The target is the excinuclease ATPase subunit from Acinetobacter.

Target sequence: MSIKQLFLATVLTAGFAASVQAADTVHNLDFKAAVDRAVADGTLDGTVKFYLKGTKSGGKVLEQDIVTNQKTNGFGKSAEKSCDWVLRSALIQLDKAAKARGANAVTNIVSYFKKNESQNSTTYQCYKGMAVASVALKGDIVKF

Starting nanobody, numbered sequentially along the chain: EVQLVESGGGLVQAGGSLRLSCVASGITLGNGELAWYRQPPGNERDWVATILAVTTDYADSVKGRFTVSRDNAKNTLYLQMNSLEPEDTATYYCWDQFNDIWGQGTLVTVSS

This is the structural model for those sequences.
């Protein structure tokens, strides 16, 4: 590498080093506890019930495979705080979608990052980086 | 036409208070995720406060001085700014994060 190219690469590296971002981490967090907290503090009114895939069957399916992708500012926040916030944002969107269709449940909920389903009967996935926390969910709008 | 329109900015002396309003038209704000950002002269846009349903969060620089709230009957987001300091001088923007819509901003100038 020439002396000029090395000097330019050094300047660019110093600039990139000043902007380096931490890698995202994956967090598997208790879904029911997060839903219960959201109902308890009034974020949700509790009239729409939320069920991870494999935990509730039946009902009339009004719409399948509704996707929500939410993110929030994660800078200076713990994964627990920012993931709880962004899950609440996702639940509000699913709640709105269910109510708009006259439904009372969202069932078969999976984590849905980059269109990849991740099924767990107790947890949801949250991706936490330095600047952003994100949750992606997919589920079915159901009336019981 | 969906719009967010900020108002309530102006010139205020340090230690003073202002209340900013952001009125939405063409959409209902509801329980959505709404935020205030500010852009100081010659600087980038910085996060100030966010409200999601009933839950609020604030940048460290404004905690205890600023309060974000919403009035769903008026389809309006508010920012109550108390104990203003010269470093609070900026153009303040509201953002509907769910719909990705920004207002045009309102200028706040805090003089010493």
């Amino acid at each position: 590498m020439s002396i000029k190219q090395l000097f330019l690469a050094t300047v660019l590296t110093a600039g990139f080093a000043a902007s380096v971002q931490a890698a995202d981490t994956v967090h598997n967090l208790d879904f029911k506890a997060a839903v219960d907290r959201a109902v308890a503090d009034g974020t949700l009114d509790g009239t729409v019930k939320f069920y991870l895939k494999g935990t509730k069957s039946g009902g009339k399916v009004l719409e399948q495979d509704i996707v929500t992708n939410q993110k929030t500012n994660g800078f200076g926040k713990s994964a627990e705080k920012s993931c709880d916030w962004v899950l609440r944002s996702a639940l509000i969107q699913l709640d709105k979608a269910a109510k708009a269709r006259g439904a009372n449940a969202v069932t078969n909920i999976v984590s849905y990052f980059k269109k990849n389903e991740s099924q767990n009967s107790t947890t949801y996935q949250c991706y936490k980086g330095m600047a952003v926390a994100s949750v992606a969910l997919k589920g079915d709008i159901v009336k019981f | 036409e969906v719009q967010l329109v900020e108002s309530g900015g102006g010139l205020v002396q340090a230690g003073g208070s202002l209340r900013l309003s952001c009125v939405a038209s063409g959409i209902t704000l509801g329980n959505g995720e709404l935020a205030w950002y500010r852009q100081p002269p010659g600087n980038e846009r910085d996060w100030v406060a966010t409200i999601l349903a009933v839950t609020t969060d604030y940048a460290d620089s404004v905690k205890g001085r600023f309060t974000v709230s919403r009035d769903n009957a008026k389809n309006t987001l508010y920012l109550q700014m108390n104990s203003l300091e010269p470093e609070d001088t900026a153009t303040y923007y509201c953002w509907d994060q769910f719909n990705d819509i920004w207002g045009q901003g309102t200028l706040v100038t805090v003089s010493s």

The structures and binding effects described here may be plausible, but all are computed predictions, not measurements.

## Round 1: Position 53

The binder's Ala53, in CDR2, rests against Thr43 in a target loop. What does swapping Ala53 to Tyr do?

The swap is predicted to diminish binding, and the starting design remains the parent sequence. No reliable pose emerges, but an aromatic ring may be too bulky for a spot that suits a methyl group.

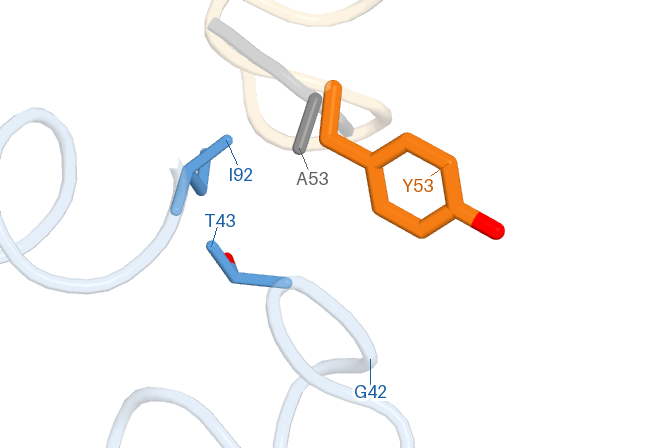
Ala53 to Tyr near target Gly42, Thr43 and Ile92, with the old side chain gray, the new one orange and target residues blue. Each close-up shows one of several predicted models, with close polar atoms joined by dashes; a bond that most other predictions lack is treated as absent in the text.

## Round 2: Position 52

Leu52 in CDR2 lies against the target's helical residues Trp85, Arg88, Ser89 and Ile92. How does Leu52 to Ile fare?

Predicted binding diminishes, so leucine stays. The variant's placement is uncertain. Isoleucine is equally hydrophobic but branches closer to the backbone, which may fit this surface less well.

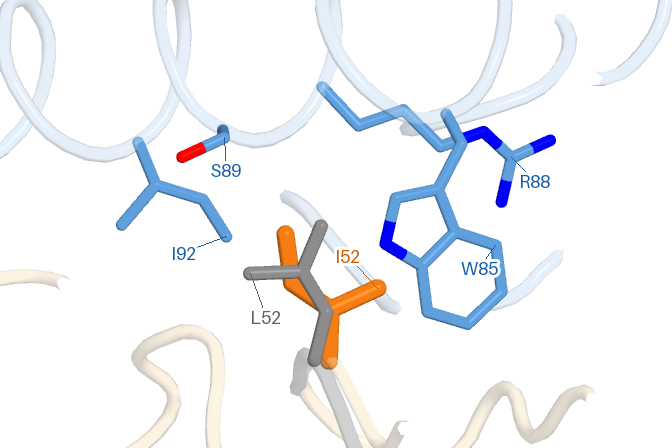
Leu52 to Ile beside target Trp85, Arg88, Ser89 and Ile92.

## Round 3: Position 57

Asp57 in CDR2 forms salt bridges with the target's Lys77 and Lys81 and touches its Trp85. What follows from Asp57 to Gln?

This is predicted to diminish binding and is dropped. There is no trustworthy pose to inspect, but neutral glutamine cannot form salt bridges, a likely cost next to these lysines.

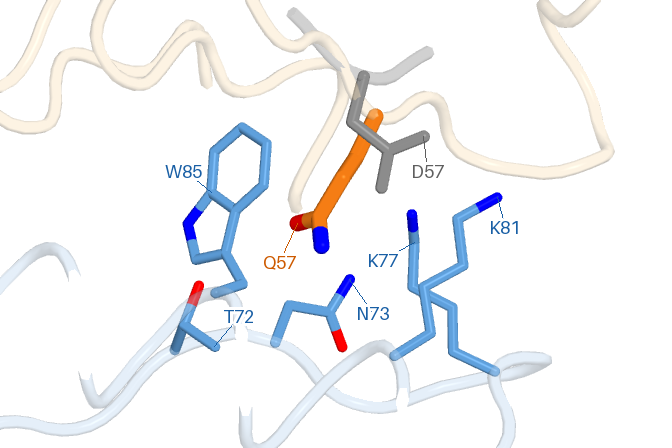
Asp57 to Gln near target Lys77, Lys81 and Trp85.

## Round 4: Position 54

Val54 in CDR2 only grazes the target's Asp41 and Thr43. What is the effect of Val54 to Ile?

Binding is expected to diminish, and valine is kept. The modelled arrangement is unreliable, and the faint original contacts do not explain the loss.

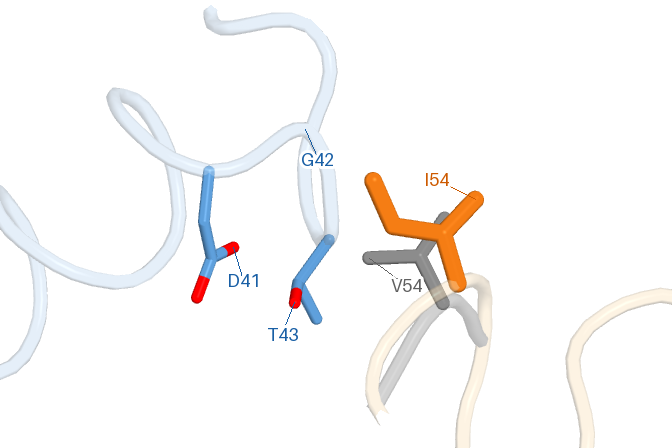
Val54 to Ile near target Asp41, Gly42 and Thr43.

## Round 5: Positions 33 and 98

Glu33 in CDR1 hydrogen-bonds to the target's Thr72, Trp85 and Ser89, while Phe98 in CDR3 leans on its Ser89, Ile92 and Gln93. What happens with Glu33 to Asn and Phe98 to Ser together?

The pair is predicted to boost binding, and this variant becomes the parent sequence. Asn33 keeps the bonds to Thr72 and Trp85, still touches Ser89, and adds a hydrogen bond to the target's Lys71 backbone. Ser98 makes only light contact.

Elsewhere, the binder's Trp47 and Trp95 gain contact with target Asn73 and Lys71 respectively, and its Gln97 shifts its hydrogen bond from the backbone of Lys71 to that of Asn73. Smaller side chains may let the binder settle against this target strand, though neither swap can be credited alone.

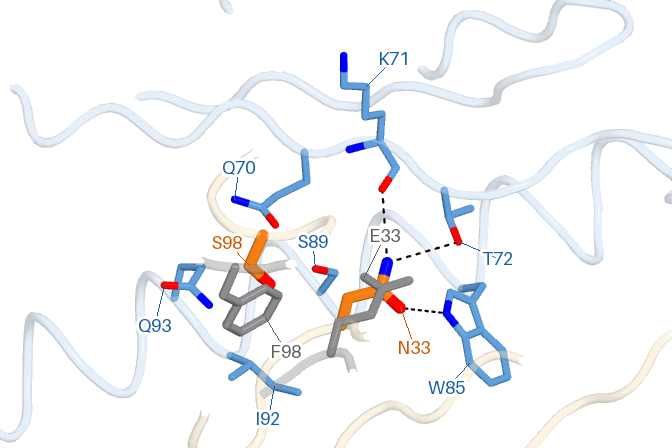
Glu33 to Asn and Phe98 to Ser among target Lys71, Thr72, Trp85, Ser89, Ile92 and Gln93.

## Round 6: Positions 50 and 57

In CDR2, Thr50 and Asp57 both touch the target's Trp85, and Asp57 pairs with its Lys77 and Lys81. What comes of Thr50 to Met with Asp57 to Ile?

Together they are predicted to diminish binding greatly, and neither is kept. The pose is unresolved. Losing the negative charge is a plausible cause, as in round 3, but methionine's share cannot be separated.

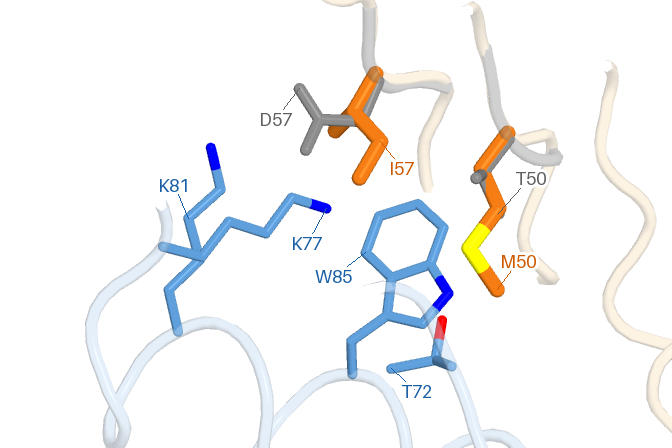
Thr50 to Met and Asp57 to Ile, laid onto the parent's pose near target Lys77, Lys81 and Trp85.

## Round 7: Position 98

The binder's Ser98 brushes the target's Asn69, Gln70, Ser89 and Gln93. How does Ser98 to Asn compare?

Predicted binding diminishes sharply, so serine stays. No dependable pose results. Asparagine's amide may sit awkwardly here, but the light contacts leave the reason unclear.

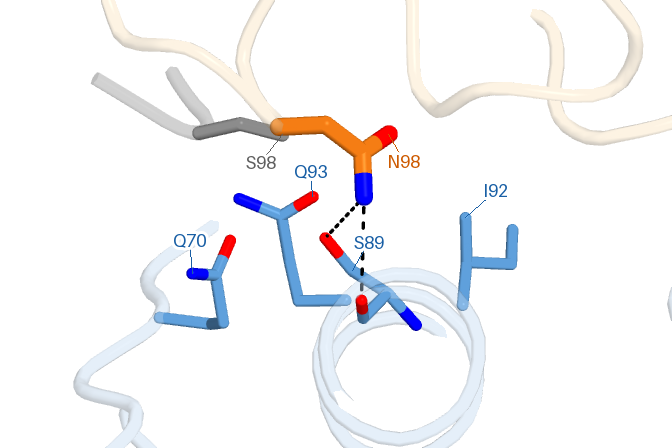
Ser98 to Asn near target Gln70, Ser89, Ile92 and Gln93.

## Round 8: Position 51

Ile51 in CDR2 has only marginal contact with the target's Trp85. What does Ile51 to Val do?

It is predicted to diminish binding greatly and is discarded. The variant cannot be placed with confidence, and target contacts do not explain the loss. Isoleucine may instead support the loop from within the nanobody.

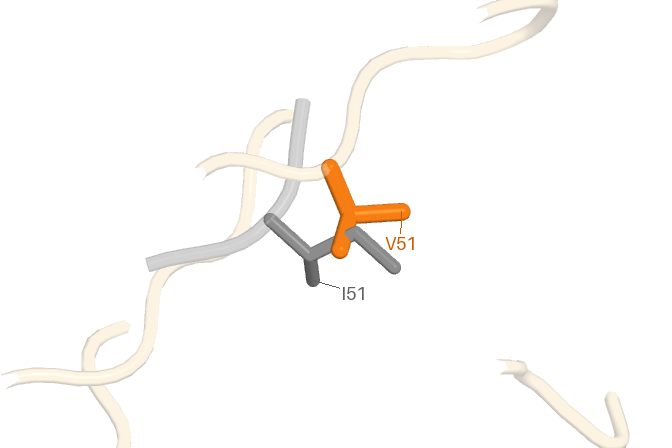
Ile51 to Val, with no target residue close enough to be drawn.

## Round 9: Positions 52 and 98

The binder's Leu52 covers target Trp85, Arg88, Ser89 and Ile92, while its Ser98 skims the surface around target Gln70 and Gln93. What about Leu52 to Asp with Ser98 to Asp?

Modelled binding diminishes steeply, leaving the parent sequence unchanged. No convincing pose is found. Burying a charge against Trp85 and Ile92 is probably costly even with Arg88 nearby, although either swap could be responsible.

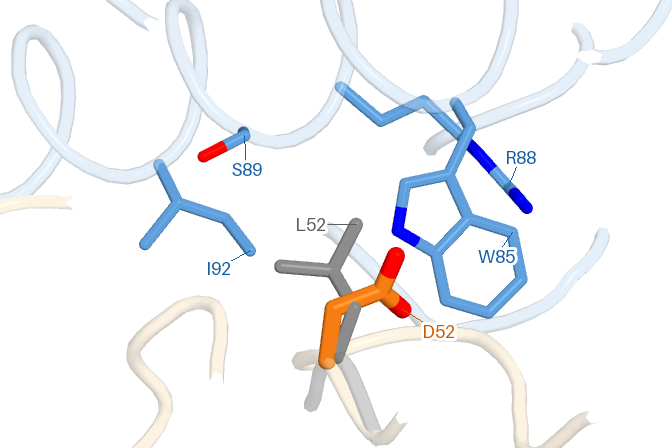
Leu52 to Asp, laid onto the parent's pose beside target Trp85, Arg88, Ser89 and Ile92.

## Round 10: Position 100

Asp100 in CDR3 lies against the target's Lys71 and forms a salt bridge with it. How does Asp100 to Ile turn out?

The swap is predicted to diminish binding substantially, so aspartate remains. The pose is doubtful, but isoleucine cannot balance the lysine's charge, which probably accounts for the loss.

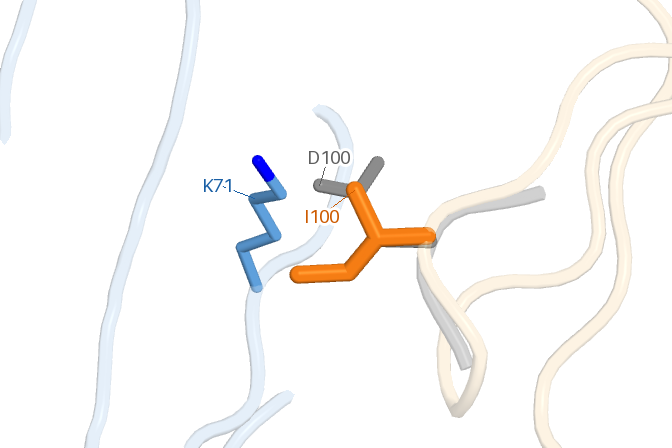
Asp100 to Ile, laid onto the parent's pose beside target Lys71.

## Round 11: Positions 33 and 51

The binder's Asn33 hydrogen-bonds to target Thr72, Trp85 and the Lys71 backbone and touches Ser89, while its Ile51 just reaches Trp85. What follows from Asn33 to Leu with Ile51 to Asp?

Binding is expected to diminish greatly, and both swaps are dropped. No reliable complex emerges. Leucine's side chain cannot hydrogen-bond, and aspartate may disturb the packing that supports CDR2, so either could contribute.

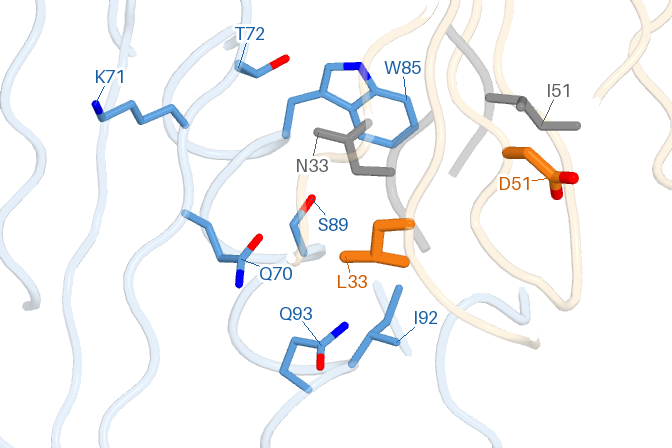
Asn33 to Leu and Ile51 to Asp, shown with target Lys71, Thr72, Trp85 and Ser89.

## Round 12: Position 55

Thr55 in CDR2 sits against the target's Trp85. What is the effect of Thr55 to Leu?

This swap is predicted to boost binding greatly and joins the parent sequence. Leu55 keeps the Trp85 contact and also reaches the target's Arg88. Its longer, nonpolar side chain likely covers more of the tryptophan ring and the hydrocarbon stretch of the arginine.

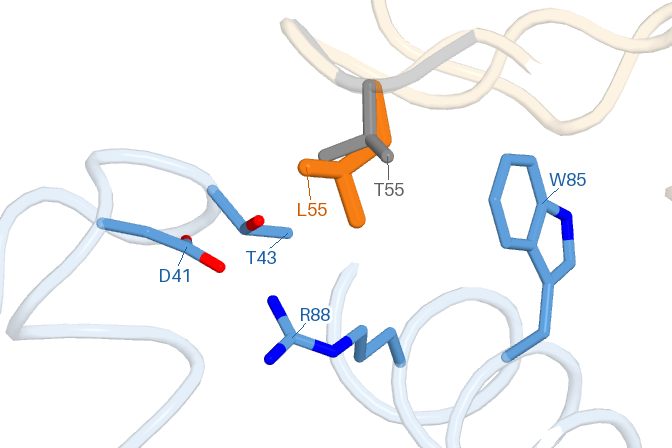
Thr55 to Leu near target Trp85 and Arg88, with the old binder laid onto the new pose.

## Round 13: Position 57

The binder's Asp57 still bridges to target Lys77 and Lys81 and touches Trp85. How does Asp57 to Ser fare?

Predicted binding diminishes severely, and aspartate is retained. The placement is again uncertain. Glutamine, isoleucine and serine differ in size and polarity but all lack a negative charge, suggesting that charge is what matters here.

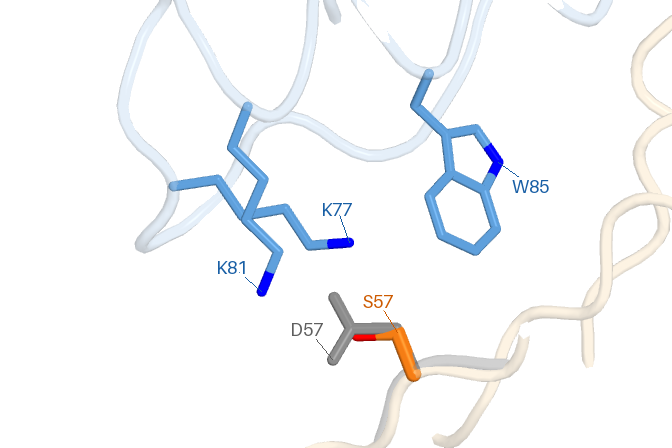
Asp57 to Ser, laid onto the parent's pose near target Lys77, Lys81 and Trp85.

## Round 14: Position 97

Gln97 in CDR3 hydrogen-bonds to the backbone of the target's Asn73. What does Gln97 to Ser do?

The swap is predicted to boost binding and is carried forward. Ser97 bonds to the target's Lys71 backbone instead, while the binder's Asn33 loses contact with target Ser89. Glutamine made a similar bond in the starting design, so the advantage may lie in serine's shorter, less flexible side chain.

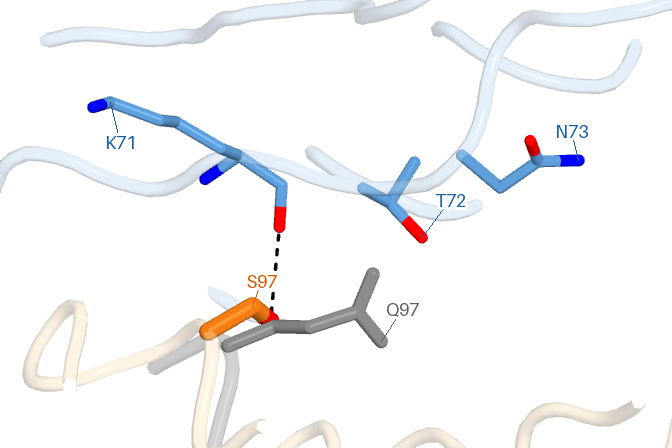
Gln97 to Ser beside target Lys71, Thr72 and Asn73.

## Round 15: Positions 33 and 97

The binder's Asn33 and Ser97 both hydrogen-bond to the target's Lys71 backbone, and Asn33 also bonds to its Thr72 and Trp85. What happens when Asn33 to Glu and Ser97 to Gln restore the starting residues?

The combination is predicted to diminish binding greatly, so the parent sequence stands. Gln97 retains the backbone bond, but Glu33 bonds only to Thr72 and Trp85. The binder's Ser98 gains a hydrogen bond to target Gln93, while its Asp100 loses the salt bridge to Lys71. The longer side chains may disturb the fit around that lysine. Round 14 suggests Gln97 bears some of the cost, but Glu33's share is not isolated.

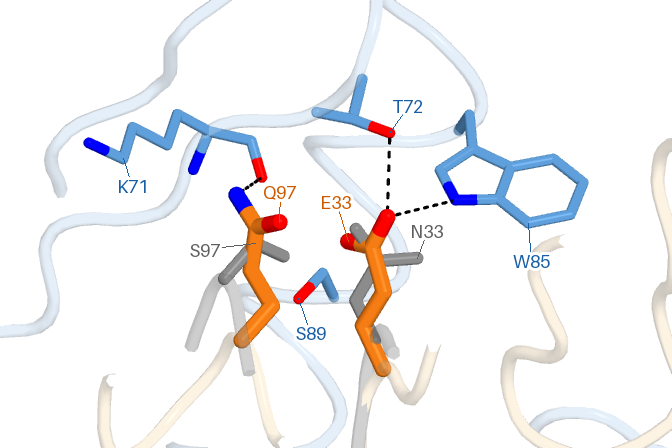
Asn33 to Glu and Ser97 to Gln near target Lys71, Thr72, Trp85 and Ser89.

## What the target wants

The best design comes from round 14 and carries Glu33 to Asn, Thr55 to Leu, Gln97 to Ser and Phe98 to Ser. It is predicted to bind far better than the start, with a confidently modelled interface.

Final sequence: EVQLVESGGGLVQAGGSLRLSCVASGITLGNGNLAWYRQPPGNERDWVATILAVLTDYADSVKGRFTVSRDNAKNTLYLQMNSLEPEDTATYYCWDSSNDIWGQGTLVTVSS

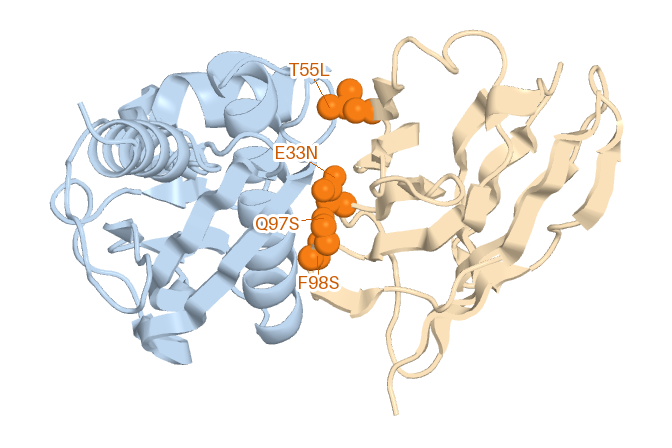
The final complex, with the target pale blue, the binder pale orange and side chains that differ from the start as orange spheres.

On the target helix bearing Trp85, Arg88 and Ile92, the predictions favor nonpolar cover from leucines at binder positions 52 and 55, with Thr50 alongside. They favor aspartate at 57 for target Lys77 and Lys81, and at 100 for Lys71. Along the target strand from Gln70 to Asn73, they favor short hydrogen-bonding side chains: the binder's Asn33 and Ser97 reach the Lys71 backbone and its Ser98 bonds to Gln70, while its Trp47 and Trp95 add packing.

The predictions argue against removing either negative charge, putting a bulky ring at binder position 53, or placing asparagine at 98. They also disfavor even conservative swaps at the binder's Ile51, Leu52 and Val54, where exact shape appears to matter.